User: Here is the target, a MarR family protein: MIQTKSSLKPQDIVILLKIIALGQKSWFHHTIAQELGMSQSEVSQSLNRSKYAGLIDDARKKVNKIAFNEFLIHGVAYAFPQQPGALVRGMLTAHSAEPLNKIIQATDKYVWPYAKGLERGQAIEPLYPTAVEASLKDNDLYELLTLVDAIRVGRVREKEMAKRELEKRILNV
And here is the starting design, a 63-residue minibinder: NESKEDEKKRKREERLKEFREIIKELKEEFKKSGGDKKLLDKLRTKVLELINEIFPEIYKDEQ

Backbone model:
Amino acid sequence: MIQTKSSLKPQDIVILLKIIALGQKSWFHHTIAQELGMSQSEVSQSLNRSKYAGLIDDARKKVNKIAFNEFLIHGVAYAFPQQPGALVRGMLTAHSAEPLNKIIQATDKYVWPYAKGLERGQAIEPLYPTAVEASLKDNDLYELLTLVDAIRVGRVREKEMAKRELEKRILNV
Amino acid sequence: NESKEDEKKRKREERLKEFREIIKELKEEFKKSGGDKKLLDKLRTKVLELINEIFPEIYKDEQ
């Protein structure tokens, strides 16, 4: 297959975070696709984009954790920007969700819009629409996504705390 | 006496510092503009370009 140059897409970040959340567990493209609500073709093309960007190895199996952490800490808020929106029903994210809600006290809530959600808060568009349902099935992925959202939309302290926690999880320190 | 491994680490750190500094400068430009959407689009594009330029060179030797 001839690989064409293309820019990272938001689902590429979700897929890489899913691989991080799986840790040492083995995985297949079809399993990732099913768990994230994506086609196998989307997963394969996403991994090719990440390989081209230097975020995963040539075999498309091991995330380049130092590079991925650098992108998440310094780049993600500008590559995939978001601002809090109107009050809606949804699922907690950013500083409003674990793990940050255990160490940050705030009166406002941020949510992914979600009809089955039990919370109300300002709308944060998730990196990818299917990530909300995927988070219900994988709490490790959920916590990683909420930390990335806190970097994307958080205030100074929220961003700082999210960056530290995310670095620990990505770099295993 | 710097080993080859120490040289790779130093070069990696230099390239990562370059990435951070460019992003910081673009972030400051965006802030000065008051959040101009065209500058946000330029910043997004530049971040994605820097990733494709910098990261593959840093990590090809770790495979």
Where on the target is the site?

Model: It takes in a helical stretch from Lys65 to Ala79, including the acidic Glu70 and the aromatic Phe71, His74 and Tyr78. It extends to Tyr52 and Ala53, the loop just after them, and Ser7 and Leu8 near the N-terminus. The binder has two helices, and the model cannot initially place it reliably. Every structure here, and every verdict on whether a mutation strengthens, weakens or maintains binding, comes from computation rather than measurement.

User: Taking the best design so far as the template each time, what does I51T do?

Model: It is predicted to be helpful, and this variant becomes the template. With Ile51 in its second helix, the binder has no dependable placement; with Thr51 it settles, and that residue rests against the target's Phe71. Threonine is branched like isoleucine but shorter, so it may fit the ring more easily.

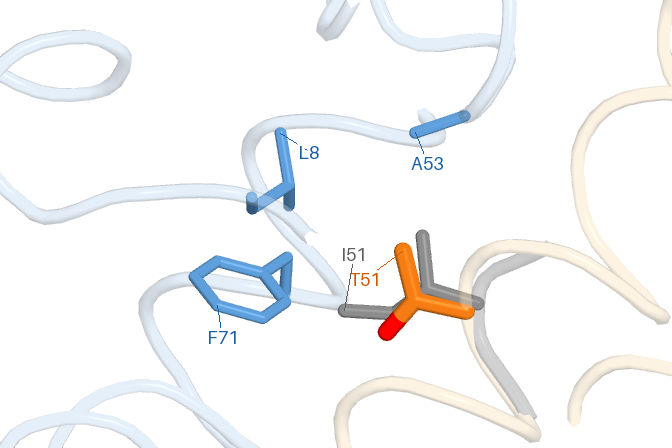
I51T near the target's Leu8, Ala53 and Phe71, with the old side chain gray, the new one orange and target residues blue. Throughout, dashed lines are the polar contacts of just the one model drawn; the description keeps to bonds found in a majority of the models.

User: What about F55L, one turn further along?

Model: That variant is less likely to bind, by the model, so Phe55 stays. The binder's phenylalanine spans the target's Leu55, Ala67, Glu70 and Phe71, whereas leucine reaches only Phe71. The binder's Asn52 also leaves the target's Ala53. Leucine is still hydrophobic, but apparently cannot cover this patch as a broad ring does.

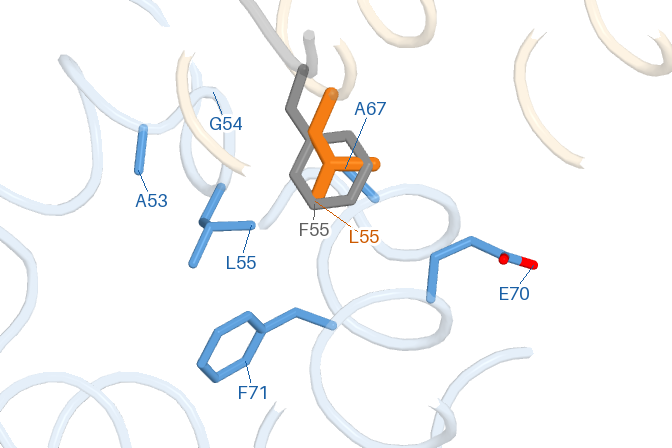
F55L among the target's Leu55, Ala67, Glu70 and Phe71.

User: And L50A?

Model: This mutation is predicted to be very helpful and joins I51T in the template. Neither leucine nor alanine at this second-helix position touches the target consistently, so the effect looks indirect. The binder's Arg12 gains contact with the target's Ile66, while its Tyr59 moves from Ala67 to Asp57 and a hydrogen bond with the Asp58 backbone. Binder Leu48 lets go of target Ser7. A smaller side chain may let the helices settle differently, though the contacts do not establish that.

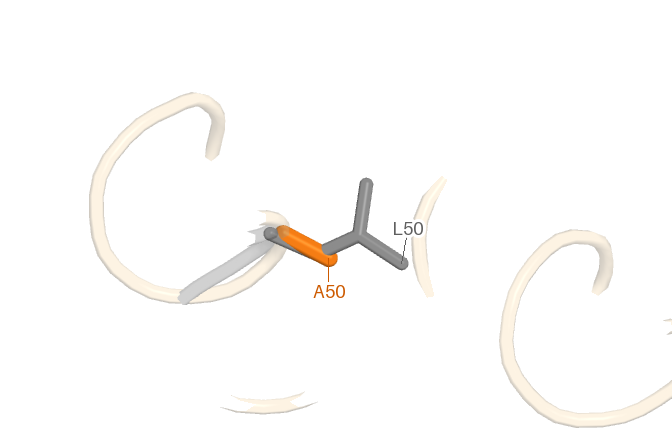
L50A, with no target residue near enough to be drawn.

User: What happens with P56S?

Model: It is predicted to be very harmful. Pro56, in the binder's second helix, nestles against the target's Ala53 and Gly54, while serine only grazes that region. Next door, binder Phe55 loses target Leu55 and Phe71, and binder Tyr59 loses target Asp57. Proline's nonpolar ring and constrained backbone probably both fit this spot and position its neighbours.

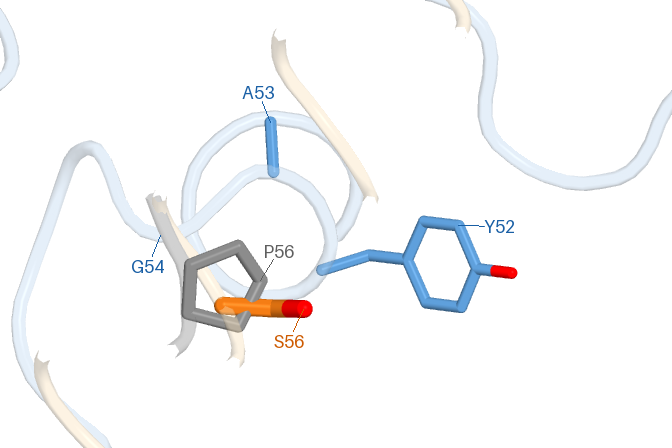
P56S beside the target's Tyr52, Ala53 and Gly54.

User: How does N52Y+Y59F fare?

Model: By the model, it is far less likely to bind, and no reliable placement remains. In the template, the binder's Asn52 touches the target's Tyr52 and hydrogen-bonds to the Ser6 backbone, while the binder's Tyr59 bonds to the Asp58 backbone. The pair adds bulk at the first position and removes a hydroxyl at the second. This variant alone cannot divide the blame.

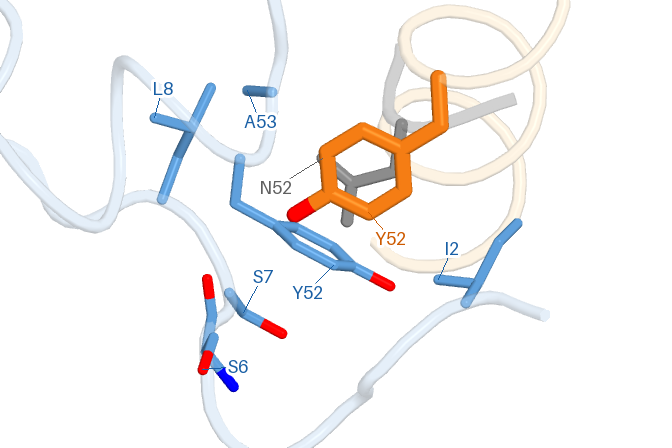
The N52Y mutation near the target's Ser6, Ser7, Tyr52 and Ala53.

User: What does R20Q do on the first helix?

Model: The prediction is that it is very harmful, leaving the binder without a trustworthy position. Binder Arg20 forms a salt bridge with the target's Glu70 and lies against His74. Glutamine is polar, but shorter and uncharged, so losing that charge pair is a likely cause.

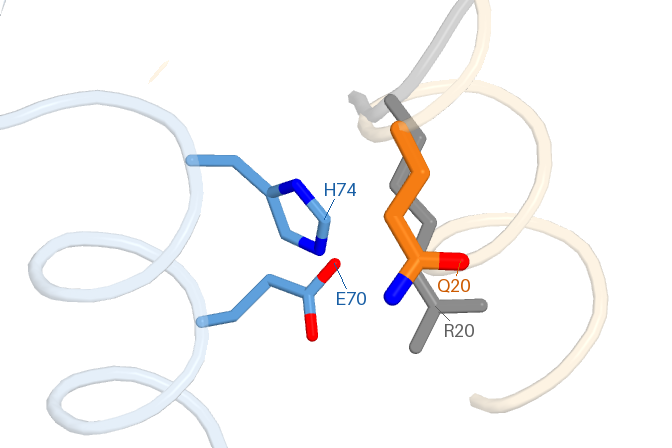
R20Q laid onto the earlier design's pose, by the target's Glu70 and His74.

User: And Y59F by itself?

Model: It is predicted to be harmful, so the template keeps its tyrosine. Binder Tyr59 lies against the target's Asp57 and Asp58 and hydrogen-bonds to the latter's backbone. Phenylalanine has no hydroxyl to offer and sits by the target's Asn64 and Ala67 instead. The damage is milder than with N52Y+Y59F, suggesting that N52Y adds a cost of its own.

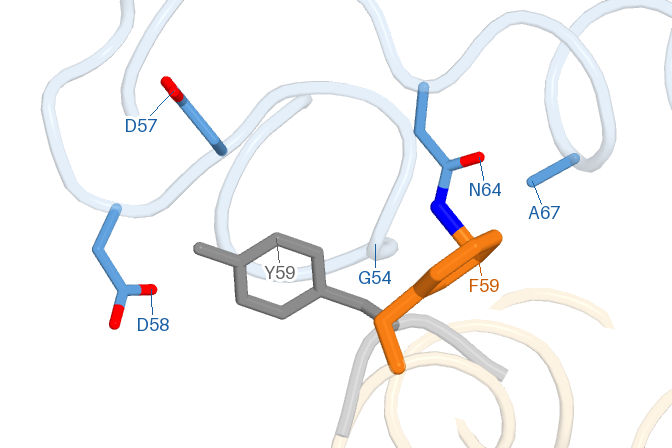
Y59F among the target's Asp57, Asp58, Asn64 and Ala67.

User: What about an aromatic ring with R20Y?

Model: The variant is much less likely to bind, by the model, which cannot place it with confidence. Tyrosine could in principle stack on the target's His74, but it cannot replace arginine's salt bridge to Glu70. Together with R20Q, this points to a need for a long, positively charged side chain.

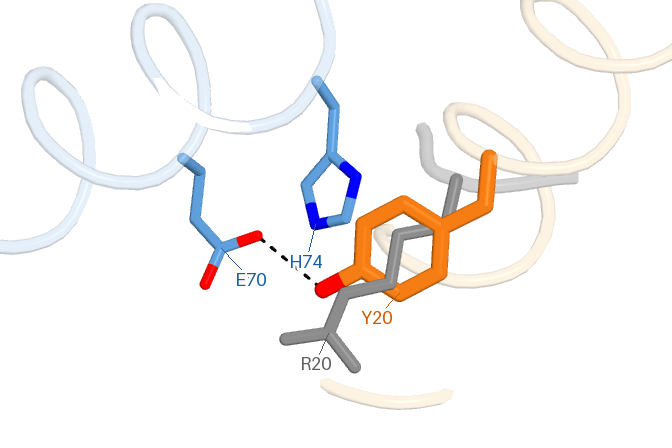
R20Y next to the target's Glu70 and His74.

User: What comes of F19K+Y59D?

Model: The combination is predicted to be very harmful, and the placement becomes uncertain. Phe19, on the binder's first helix, normally lies against the target's Phe71 and His74, and lysine swaps that ring for a flexible, charged chain. Aspartate at binder position 59 would bring negative charge near the target's Asp57 and Asp58. Either could hurt, and their effects are not separated here.

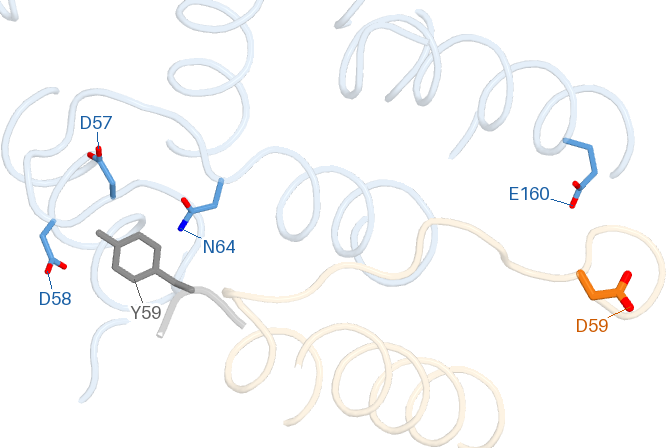
Y59D laid onto the earlier design's pose, near the target's Asp57, Asp58 and Asn64.

User: How about L16F?

Model: It makes the binder less likely to bind, by the model. Leu16 on the first helix touches the target's Glu70, and phenylalanine reaches Ile66 and Ala67 as well. However, binder Arg12 loses Ile66, Phe55 loses Glu70, and Tyr59 trades Asp57 for Ala67. The ring seems to make its new contacts at the expense of other binder residues.

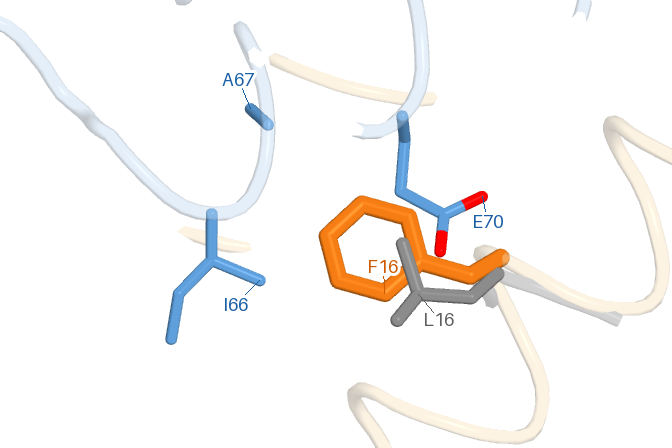
L16F against the target's Ile66, Ala67 and Glu70.

User: And L16G, in the other direction?

Model: That is predicted to be very harmful. Glycine hardly meets the target's Glu70, and although binder Phe19 picks up target Gly75, Phe55 comes away from target Leu55 and Phe71, and Tyr59 from Asp57. Glycine removes the side chain and tends to loosen a helix. Leucine's middling size appears to suit this position better than either extreme.

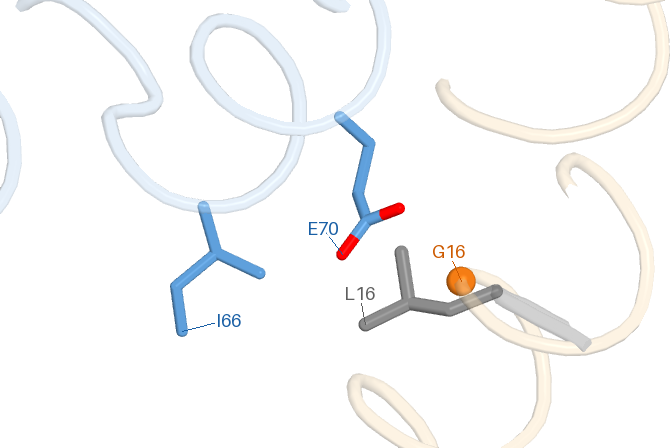
L16G near the target's Ile66 and Glu70.

User: What does F30H+L43V do?

Model: The pair is predicted to be helpful, and both mutations enter the template. On the binder's first helix, Phe30 has no consistent contact with the target, whereas His30 rests on Tyr78. On the second, Val43 only brushes Tyr78, as Leu43 does. Farther away, binder Tyr59 leaves the target's Asp57 and Asp58 for Ala67, hydrogen-bonding to its backbone. The new ring contact is a plausible contributor, but neither mutation is tested alone, so neither can take the credit.

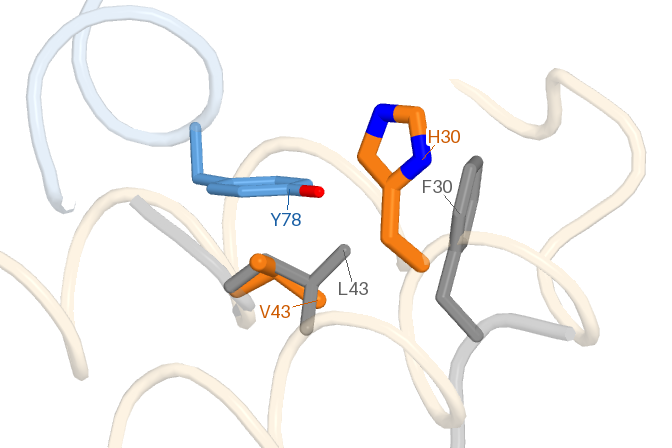
F30H+L43V beside the target's Tyr78.

User: What about N52Q on this template?

Model: By the model, it is less likely to bind. Glutamine touches the target's Tyr52 and Ala53 just as asparagine does, yet the binder's His30 and Val47 both lose the target's Tyr78. The extra methylene may nudge the binder enough to loosen the other end of the interface.

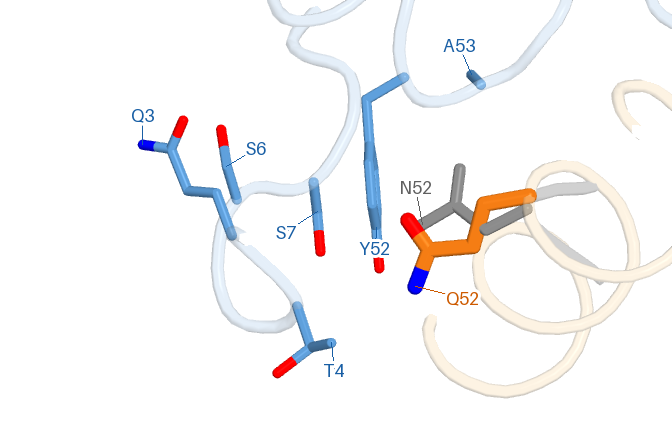
N52Q near the target's Ser6, Ser7, Tyr52 and Ala53.

User: And K32A?

Model: This mutation is predicted to be harmful. Position 32 of the binder's first helix has no lasting contact with the target as either lysine or alanine. Even so, binder His30 and Val47 part from target Tyr78, and Leu48 from Phe71. The contacts do not reveal why a change here has that effect.

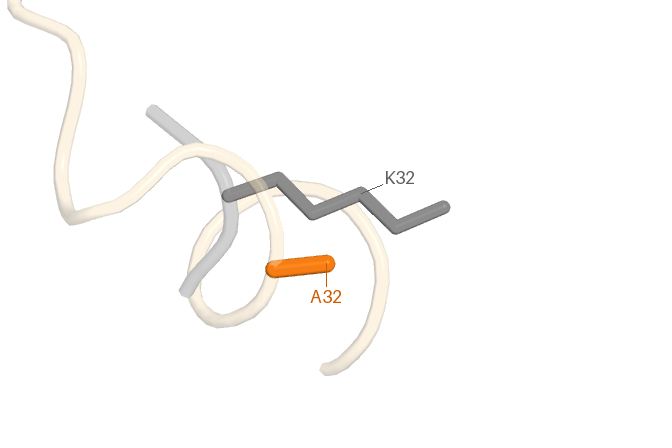
K32A with the old binder laid onto the new pose and no target residue close enough to draw.

User: What happens with N52H?

Model: The variant is far less likely to bind, by the model, and has no dependable placement. Histidine puts a rigid ring where the binder's asparagine fits against the target's Tyr52 and Ala53. Every replacement so far at this position is larger than asparagine, which suggests that room is limited.

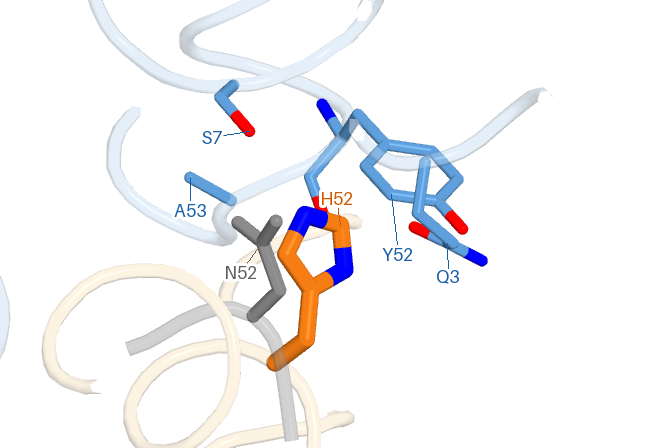
N52H laid onto the earlier design's pose, near the target's Ser7, Tyr52 and Ala53.

User: How does E18V+N52Q fare?

Model: It is predicted to be very harmful. Binder Gln52 keeps the target's Ala53 but loses Tyr52, while His30 and Val47 lose target Tyr78 and Leu48 loses Phe71. Position 18 on the first helix makes no regular contact before or after. Since N52Q alone costs less, E18V seems to add harm in this pairing, perhaps because valine favors a helix less than glutamate does.

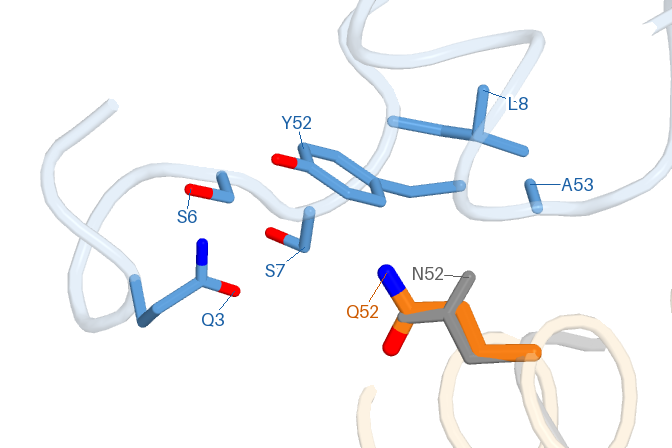
The N52Q mutation of this pair, near the target's Ser7, Tyr52 and Ala53.

User: What about adding a hydroxyl with F55Y?

Model: Binding becomes much less likely, by the model, and the binder can no longer be placed reliably. Its Phe55 sits among the target's Gly54, Leu55, Ala67, Glu70 and Phe71. A hydroxyl there may lack both space and a suitable hydrogen-bond partner. Taken with F55L, this suggests a pocket closely matched to phenylalanine.

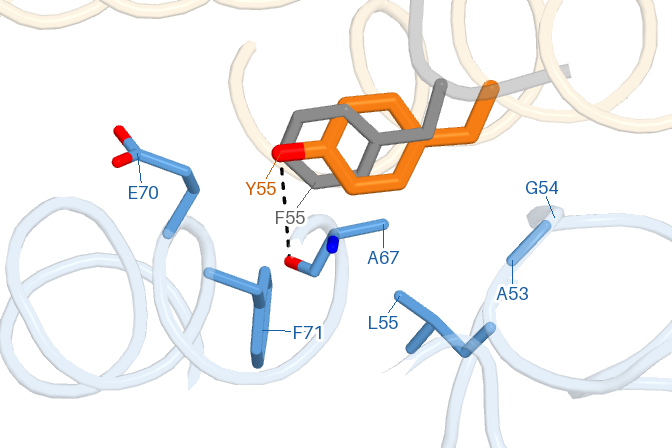
F55Y among the target's Gly54, Leu55, Ala67, Glu70 and Phe71.

User: And P56T?

Model: It is predicted to be very harmful. Like serine, threonine only skims the target's Tyr52, Ala53 and Gly54, without proline's close fit to the latter two. Binder Tyr59 returns to the target's Asp57 and Asp58, while His30 and Val47 lose Tyr78 and Leu48 loses Phe71. An extra methyl group evidently does not stand in for proline's ring.

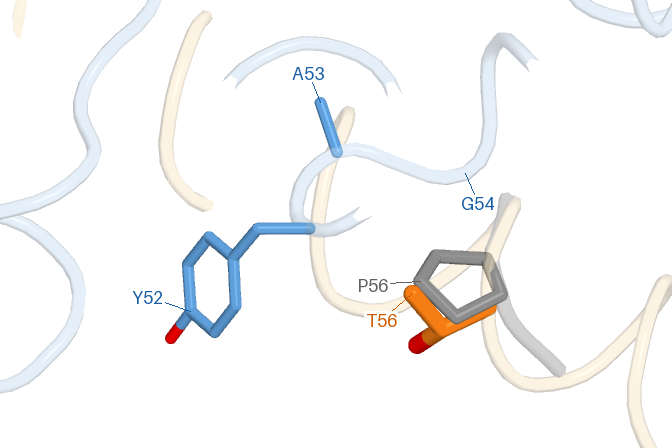
P56T beside the target's Tyr52, Ala53 and Gly54.

User: What does N52Q+P56S do?

Model: This variant is far less likely to bind, by the model. Binder Gln52 still meets the target's Tyr52 and Ala53, but Ser56 loses Ala53 and scarcely reaches Gly54. Once again, binder His30 and Val47 come off target Tyr78, and Leu48 off Phe71. Each mutation is also unfavorable alone, P56S on an earlier template, and there is no sign that they compensate for each other.

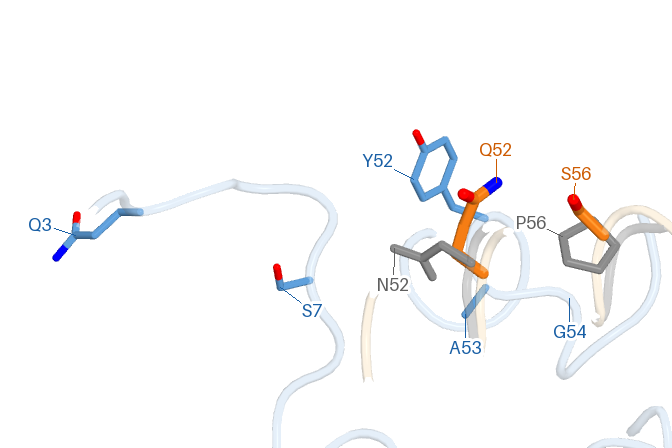
N52Q+P56S near the target's Tyr52, Ala53 and Gly54.

User: Which design is best overall?

Model: The one carrying F30H+L43V+L50A+I51T. By the model, it is far more likely to bind than the starting design, and its interface is predicted with confidence.
Its sequence is: NESKEDEKKRKREERLKEFREIIKELKEEHKKSGGDKKLLDKVRTKVLEATNEIFPEIYKDEQ

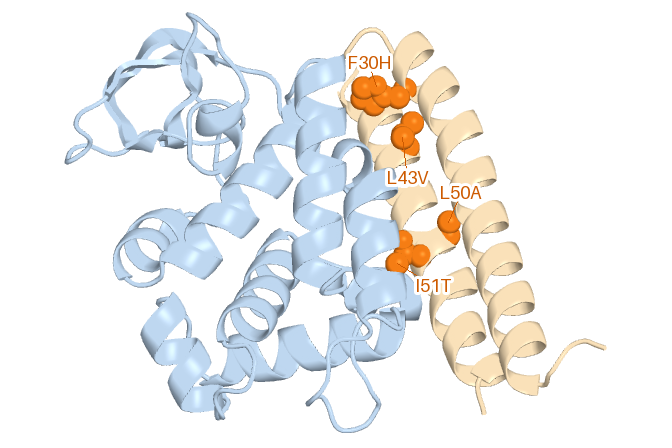
The whole final complex, with the target pale blue, the binder pale orange and the side chains that differ from the start as orange spheres.

User: So what does this target want from a binder?

Model: The predictions favor two helices that cover the target's Phe71 and reach both Tyr78 and the loop around Gly54. On the binder's first helix, they favor a positively charged Arg20 against target Glu70 and His74, and a medium-sized hydrophobic Leu16 against Ile66 and Glu70. Binder Phe19 adds a ring against Phe71 and His74, although it is only changed as part of a pair. Binder Ile23, Lys27, His30 and Val47 gather around target Tyr78, a region where contact is often lost in weaker variants.

On the second helix, the predictions favor a small Thr51 against target Phe71, a compact Asn52 against target Tyr52 and Ala53, and an unsubstituted Phe55 ring in the pocket between target Leu55 and Phe71. They also favor Pro56 against Ala53 and Gly54, and Tyr59, whose hydroxyl can bond to the target's backbone.

They argue against removing the binder's charge at 20, enlarging 52, replacing the proline at 56, dropping the hydroxyl at 59, or making 16 or 55 larger or smaller. Positions away from the interface also deserve care: alanine is predicted to be very helpful at binder position 50 but harmful at 32, though neither steadily touches the target.